# Shaping a helical minibinder against a putative zinc-finger protein

The target was a putative zinc-finger domain-containing protein from Actinomycetes, possibly a single domain of it.

Target sequence: MISCSEAVDRLWAYLDASIGGAERQAVEEHLALCLRCCGELEFAVELRRFLAASGREEIPPDVLARLRTALEGLGP

Starting binder, 81 residues: SREEAIEMIKEWVEEIKEREELEEIEELEEAVEVAKDGGSLDLMEAARIAGRLLKKVSPELKPLIIAILIILKKLIKKLSQ

Modelled complex:
């Protein structure tokens, strides 16, 4: 069984359906037994929905430029 | 880099702290410092606090918090491989 840290590291990929097979099953088995990671999954779902909705609001150009620079430094 | 992204978040937290007196601002500042060298759980804790702040801050500050959340989401995603 994977640890809480391993499960949390994979929650975002799990929500994007970018993992499968044994890895997806391991995350699901952990979620069935761990309330903390279930809470973290619920928060991740809410955050994804919130950011998708907020993407329609304008970010001031100076903030957007700094945000782009930070994101470019992180890579794809 | 991760370090540059964390530094940008810290700069925005300072701008928010100069304009608001909310306990969650100090909580966010501490959580970002922990997340600087932490993992996905630490980053998610910082994001949770920022989400609470978003509901409380002046509308003019909301874009800063949204930008912080976008960076935190990207950092969490990169840890997911």
């Amino acid at each position: 069984m994977i640890s809480c840290s391993e499960a949390v590291d994979r929650l975002w990929a799990y929500l994007d359906a970018s993992i499968g097979g044994a890895e997806r099953q391991a995350v699901e088995e952990h979620l069935a037994l761990c309330l903390r990671c279930c809470g973290e999954l619920e928060f991740a779902v809410e955050l994804r929905r919130f950011l998708a909705a907020s993407g329609r609001e304008e970010i001031p150009p100076d903030v957007l430029a700094r945000l782009r620079t930070a994101l470019e430094g992180l890579g794809p | 880099s991760r370090e540059e992204a964390i530094e940008m978040i810290k700069e925005w937290v300072e701008e928010i702290k100069e304009r608001e007196e909310l306990e969650e601002i100090e909580e966010l500042e501490e959580a970002v410092e922990v997340a600087k060298d932490g993992g996905s759980l630490d980053l998610m804790e910082a994001a949770r606090i920022a989400g609470r702040l978003l509901k409380k801050v002046s509308p003019e500050l909301k874009p800063l918090i949204i930008a912080i959340l976008i960076i935190l989401k990207k950092l969490i995603k990169k840890l997911s491989q």

The site was mostly helical. It included a patch around target V8, D9 and W12, a central stretch running from acidic E40 through hydrophobic F43, L47, F50 and L51, and a C-terminal region presenting V63, R66, L67, L71 and L74.

Binder helix 1 lay against the C-terminal region, where its E15 formed a salt bridge with target R66. Helix 3 ran from target V8 and D9 past E40 and F43 to F50, and helix 4 touched all three regions.

All structures and binding effects described here were predicted by computation, not measured in experiments. Each round edited the running best, initially the starting binder.

## Round 1: G51L

With G51L in binder helix 3, the design ranked far better. Glycine had made no consistent contact, whereas leucine rested against target E46 and F50. The new side chain probably filled a gap beside the aromatic ring, and replacing glycine may also have steadied the helix. The gain came despite lost contacts from binder K78 to target L74 and from binder S80 to target D9. G51L was carried forward.

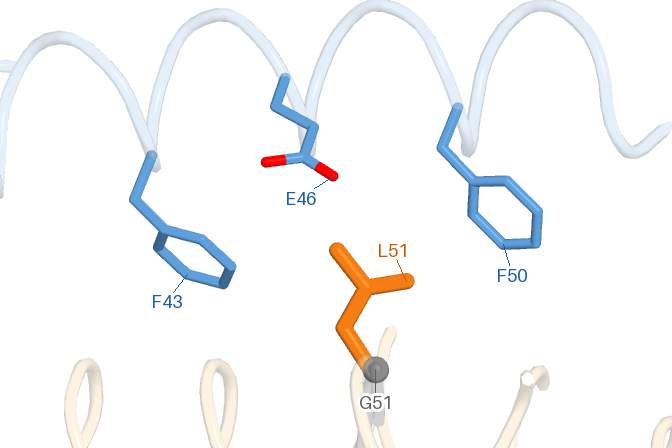
G51L, with the old binder residue in gray, the new side chain in orange, and target F43, E46 and F50 in blue. Throughout, dashed lines are the polar contacts of just the one model drawn; some don't hold up in repeat predictions, and the text doesn't count them.

## Round 2: R48K

R48K, also in helix 3, left the ranking about the same and was not kept. Like arginine, lysine formed a salt bridge with target E40 and lay against F43. Either long, positively charged side chain seemed able to do both jobs.

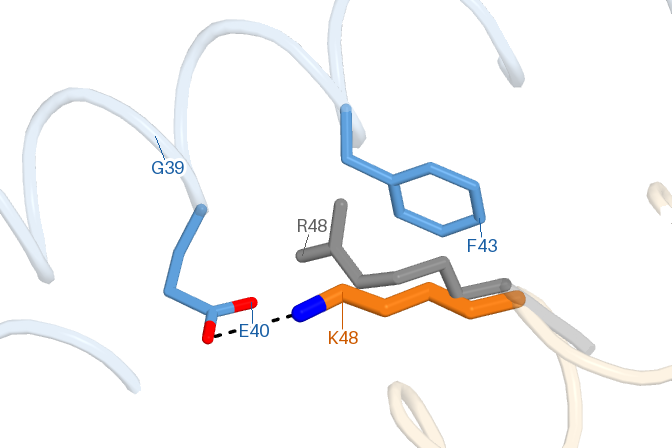
R48K beside target G39, E40 and F43.

## Round 3: W12F

The predicted effect of W12F in binder helix 1 was neutral. Tryptophan had touched target V63, R66 and L67. Phenylalanine lost L67, while binder M8 gained contact with target A70. A smaller aromatic ring appeared adequate, but the running best kept tryptophan.

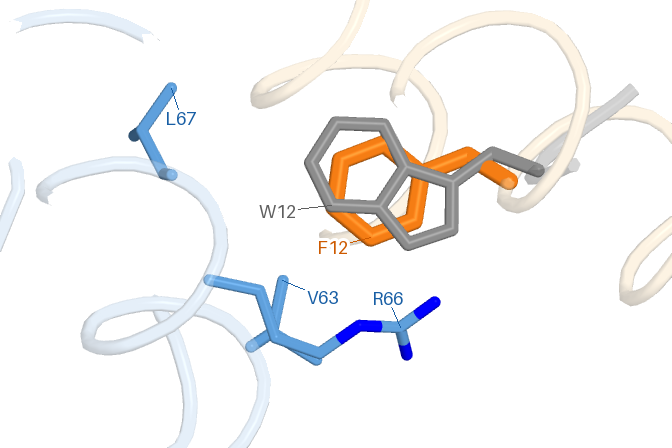
Binder W12F with target V63, R66 and L67.

## Round 4: A47Y

A47Y in helix 3 was strongly disfavored by the calculation and was discarded. Alanine had sat against target F43, but the variant could not be placed reliably on the target, so its contacts were unknown. A plausible reading is that a space suited to a methyl group could not accept a phenol ring.

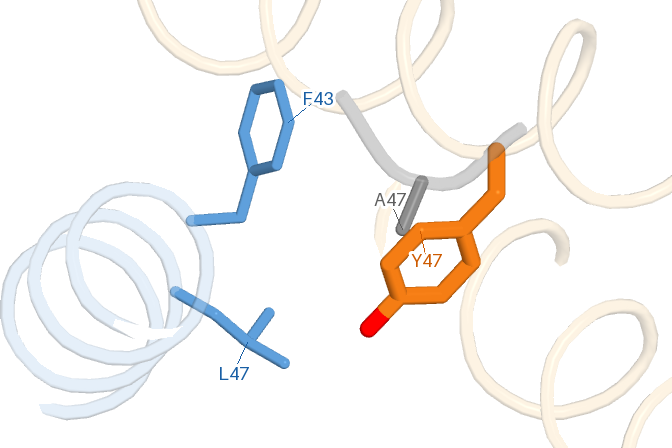
A47Y near target F43 and L47.

## Round 5: R2W

R2W, near the binder's N-terminus, ranked about level with the running best and was set aside. Both side chains only grazed target L74, and binder I71 lost its contact with target A70. Adding a large hydrophobic group apparently offered little at such a peripheral position.

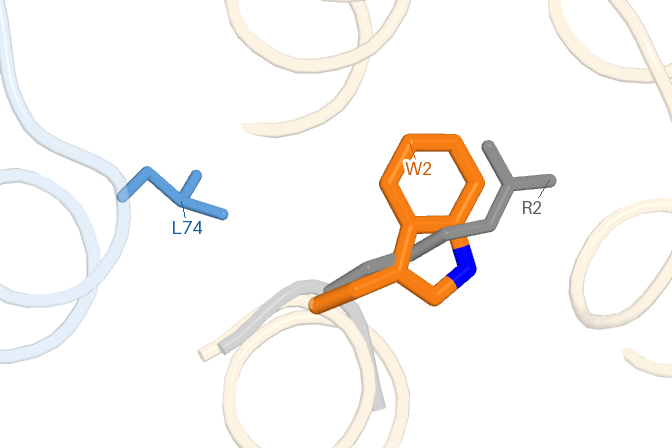
R2W and target L74.

## Round 6: L54Y

The calculation favored L54Y in helix 3, and it joined the running best. Tyrosine lay against target F50, as leucine had, and binder I66 gained contact with target I59. Pairing two aromatic rings may have improved the fit, although the change at binder I66 could also have contributed.

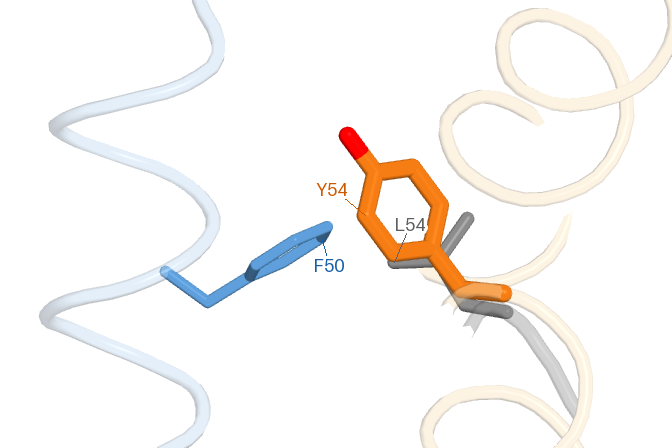
L54Y next to target F50.

## Round 7: S80N

S80N, at the end of helix 4, made no appreciable difference to the ranking. Serine had scarcely reached target D9. Asparagine leaned on it and hydrogen-bonded to the backbones of target D9 and W12. Such bonds replace bonds to water, which might explain why they brought no net benefit. Serine stayed.

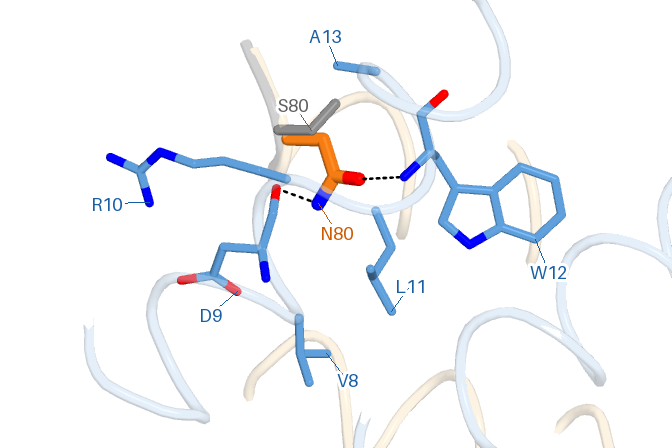
S80N alongside the target segment from V8 to A13.

## Round 8: W12F, V13I and L51M

Together, binder W12F and V13I in helix 1 and L51M in helix 3 had a neutral predicted effect, and none was kept. Phenylalanine touched target V63 and R66 where tryptophan had touched V63 and L67, and binder M8 again reached target A70. Position 13 had no consistent contact before or after. Methionine retained target E46 and F50 and added F43. It looked like a workable substitute for leucine, but opposing effects among the edits could not be excluded.

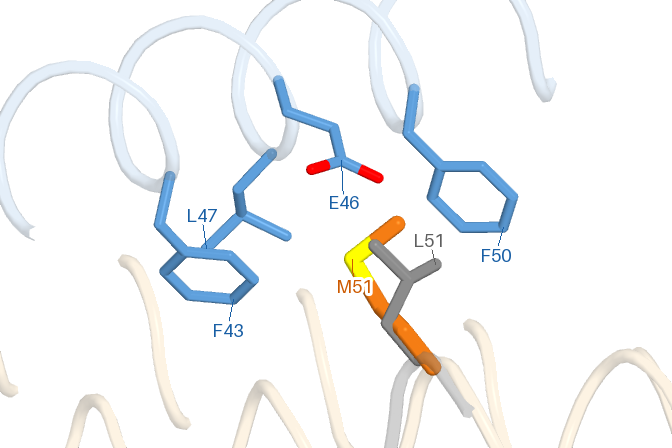
Binder L51M with target F43, E46, L47 and F50.

## Round 9: I70W

The ranking held steady with I70W in helix 4, so isoleucine remained. Tryptophan preserved contact with target L51 and L67 but lost L71, and binder K74 lost its hydrogen bond to the target P76 backbone. This position seemed to have room for a large ring without profiting from it.

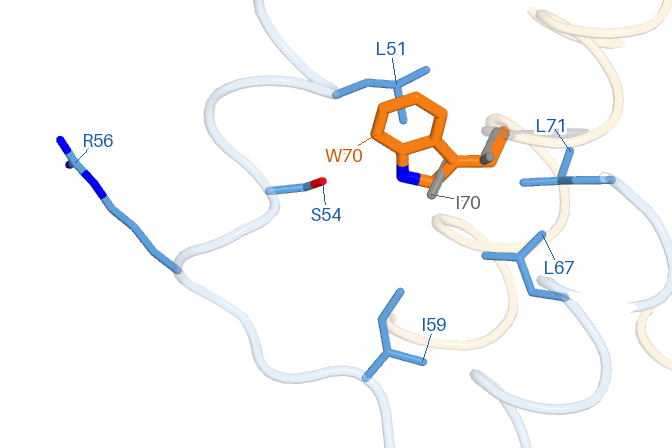
I70W among target L51, S54, R56, I59, L67 and L71.

## Round 10: I71V

I71V in helix 4 was neither favored nor disfavored, and was not adopted. Isoleucine had rested on target L67, while the shorter valine only brushed L67, A70, L71 and L74. That tolerance suggested that close packing at this position contributed little.

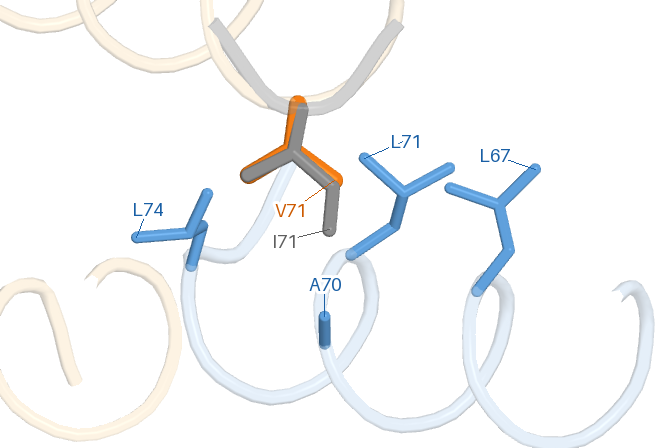
I71V facing target L67, A70, L71 and L74.

## Round 11: K74I

K74I in helix 4 ranked worse and was dropped. Lysine had lain along target L71 and L74 and hydrogen-bonded to the backbones of G75 and P76. Isoleucine kept only target L71, which binder I70 no longer touched. Lysine probably suited this spot because its carbon chain could cover leucines while its amino group reached backbone carbonyls beyond the end of the target helix.

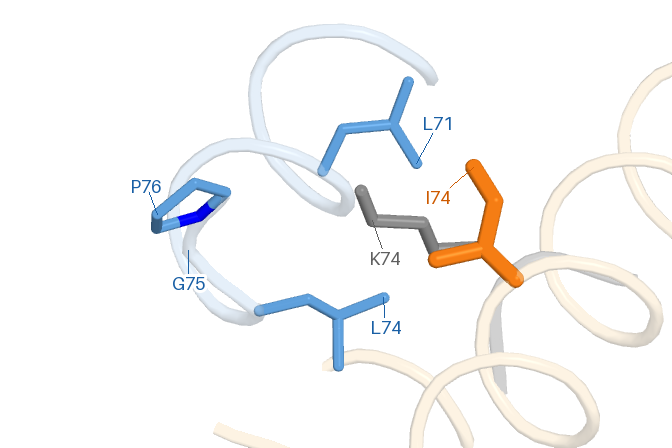
K74I with target L71, L74, G75 and P76.

## Round 12: I71L

I71L in helix 4 ranked much like the running best, which stayed unchanged. Leucine added target A70 and L71 to the existing L67 contact. Elsewhere, binder L41 reached target R36, and the hydrogen bond to the target P76 backbone passed from binder K74 to K78. As with valine, altered packing here did not translate into a different outcome.

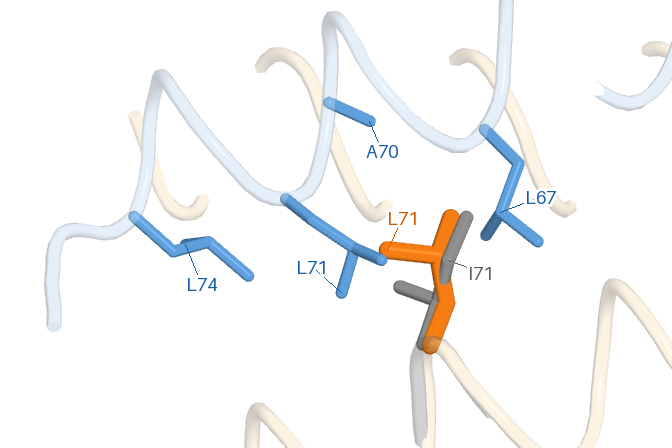
I71L beside target L67, A70, L71 and L74.

## Round 13: I76R

The predicted effect of I76R in helix 4 was negative, and it was not kept. Arginine maintained isoleucine's contact with target W12 and added a hydrogen bond to the target V8 backbone. Binder M44 and K78 gained contacts with target F43 and P76, respectively, but binder K77 lost its salt bridge to target D16. That loss, or the cost of placing a charge in nonpolar surroundings, may have outweighed the gains.

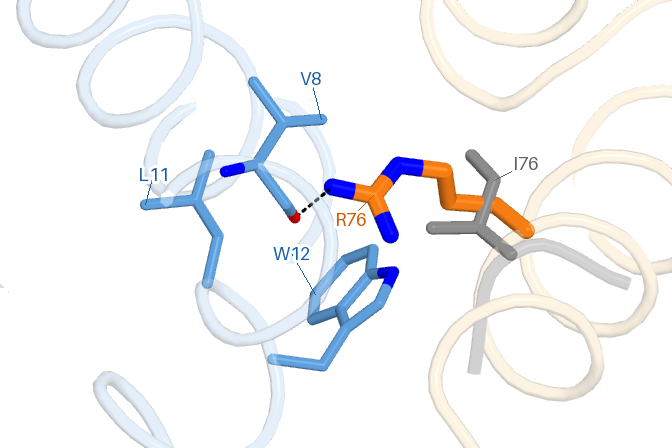
I76R near target V8, L11 and W12.

## Round 14: I76M

I76M, at the same position, ranked better and gave a new running best. Methionine also lay against target W12. Binder S40 gained packing against target D9, binder M44 reached target F43, and binder S80 hydrogen-bonded to the target D9 backbone. A flexible, uncharged side chain may have let the surrounding surfaces settle together better than branched isoleucine did, without the cost of arginine's charge.

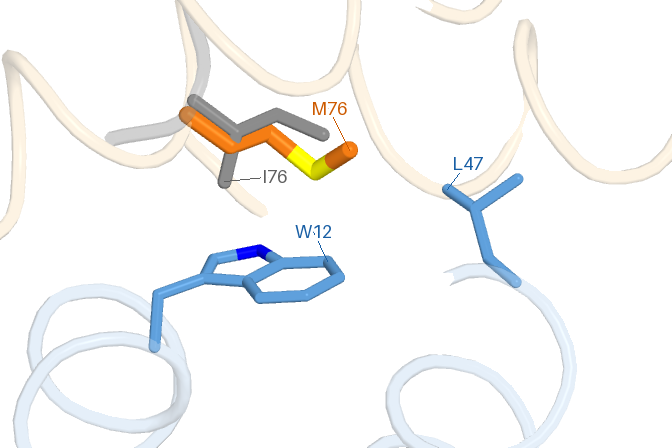
I76M near target W12 and L47.

## Round 15: K73Q

The calculation was indifferent to K73Q in helix 4, and lysine was retained. Both residues touched target W12 and L51, although binder M44 lost contact with target E40 in the variant. Side-chain reach appeared to matter more here than positive charge.

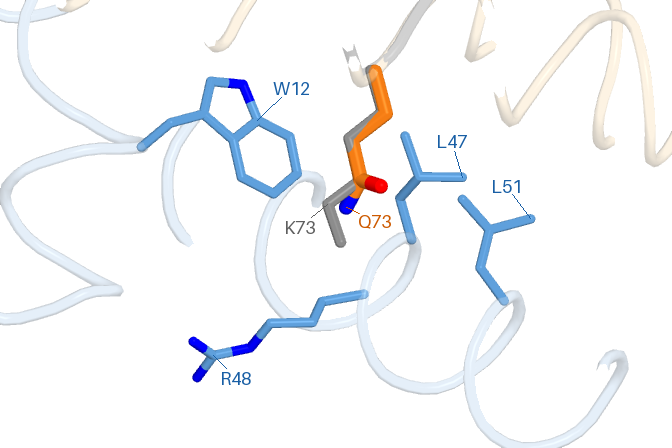
K73Q with target W12, L47, R48 and L51.

## Round 16: S40G, L41R and L79R

S40G and L41R in helix 3, combined with L79R in helix 4, had a positive predicted effect, and all were carried forward. Binder S40 had touched target V8 and D9 and hydrogen-bonded to D9, whereas glycine made only a backbone hydrogen bond to D9. Binder R41 kept leucine's contact with target V8, lost E40 and came near the like-charged R36. Binder L79 had hardly met target D9, but arginine lay against it and formed a salt bridge, while binder S80 lost its bond to that residue's backbone.

The new salt bridge was a plausible source of the gain, but no edit was tested alone, so none could be given the credit.

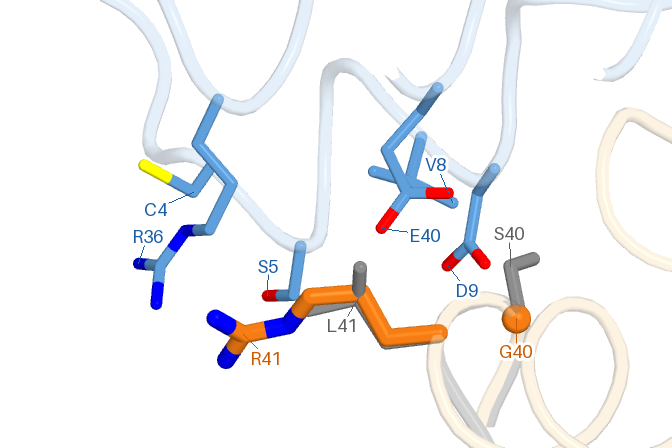
L41R and S40G with target C4, S5, V8, D9, R36 and E40.

## Round 17: K78L

K78L in helix 4 left the ranking essentially unchanged and was not taken up. Lysine's hydrogen bond to the target L74 backbone gave way to nonpolar contact with the same residue, apparently an even trade.

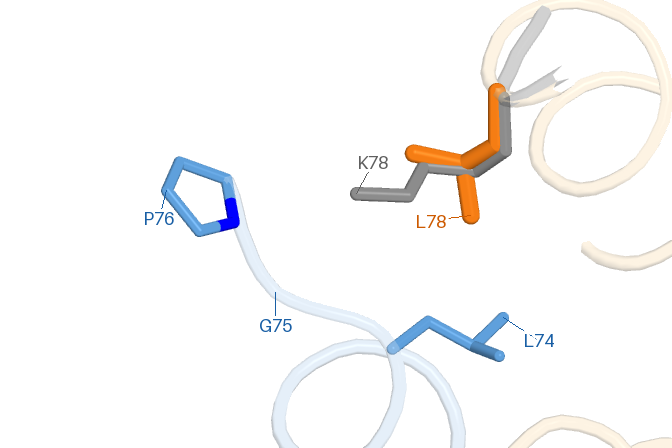
K78L beside target L74, G75 and P76.

## Round 18: W12D, A47Y and L69F

With binder W12D in helix 1, A47Y in helix 3 and L69F in helix 4, the design ranked far worse and was discarded. The tryptophan had covered target V63, R66 and L67, the alanine F43, and the leucine L47 and F50. No dependable arrangement of the complex emerged for the variant. A47Y alone had produced a similar result and could have sufficed here, leaving the effects of the other edits unresolved.

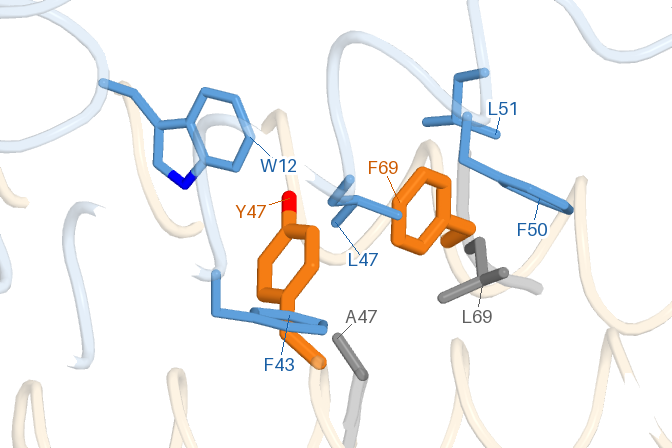
L69F and A47Y, laid onto the earlier design's pose, with target W12, F43, L47, F50 and L51.

## Round 19: K55Y

For K55Y in helix 3, the predicted effect was neutral, and the running best stood. Lysine had skimmed target E46, and tyrosine merely skimmed F50. Unlike its neighbor at binder position 54, this residue seemed too far from the target for a ring to help.

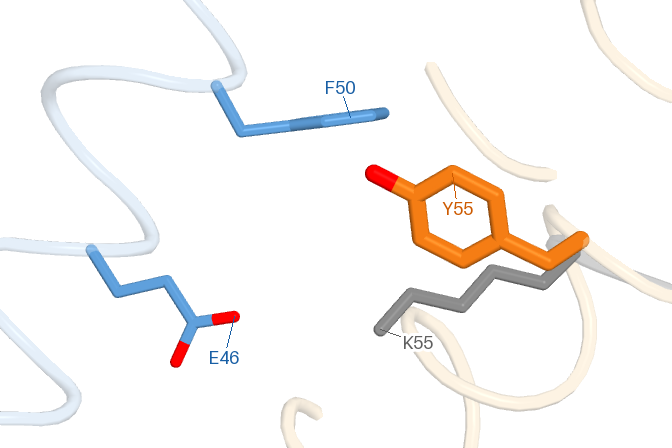
K55Y with target E46 and F50.

## The overall best design

The overall best came from round 16 and carried S40G, L41R, G51L, L54Y, I76M and L79R. It ranked far better than the starting binder, and its interface was predicted with confidence.

Final sequence: SREEAIEMIKEWVEEIKEREELEEIEELEEAVEVAKDGGGRDLMEAARIALRLYKKVSPELKPLIIAILIILKKLMKKRSQ

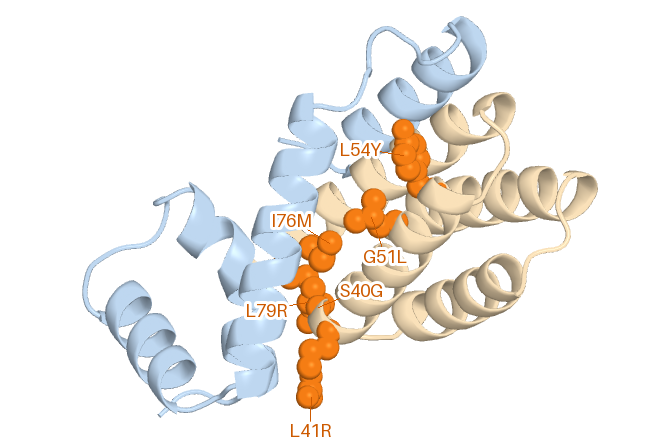
The whole final complex, with the target in pale blue, the binder in pale orange and the side chains that differ from the start as orange spheres.

## What this target wants from a binder

The predictions most strongly favored a close fit of binder helix 3 over target F43, E46 and F50. That meant small alanine at binder position 47, a hydrophobic side chain such as leucine at 51, and tyrosine at 54. At binder position 48, either arginine or lysine could pair with target E40.

On helix 4, the predictions favored methionine at 76 against target W12, and lysine at 74, where it combined packing with backbone hydrogen bonding. Binder G40, R41 and R79, around target V8 and D9, were favored as a set. Binder position 12 accepted either aromatic residue tried, and positions 70, 71, 73 and 78 tolerated their substitutions without improvement.

The choices to avoid, according to the calculation, were tyrosine and probably other bulky residues at binder position 47, arginine at 76 and isoleucine at 74. Edits at peripheral binder positions 2, 55 and 80 brought no predicted gain, even where they added contacts.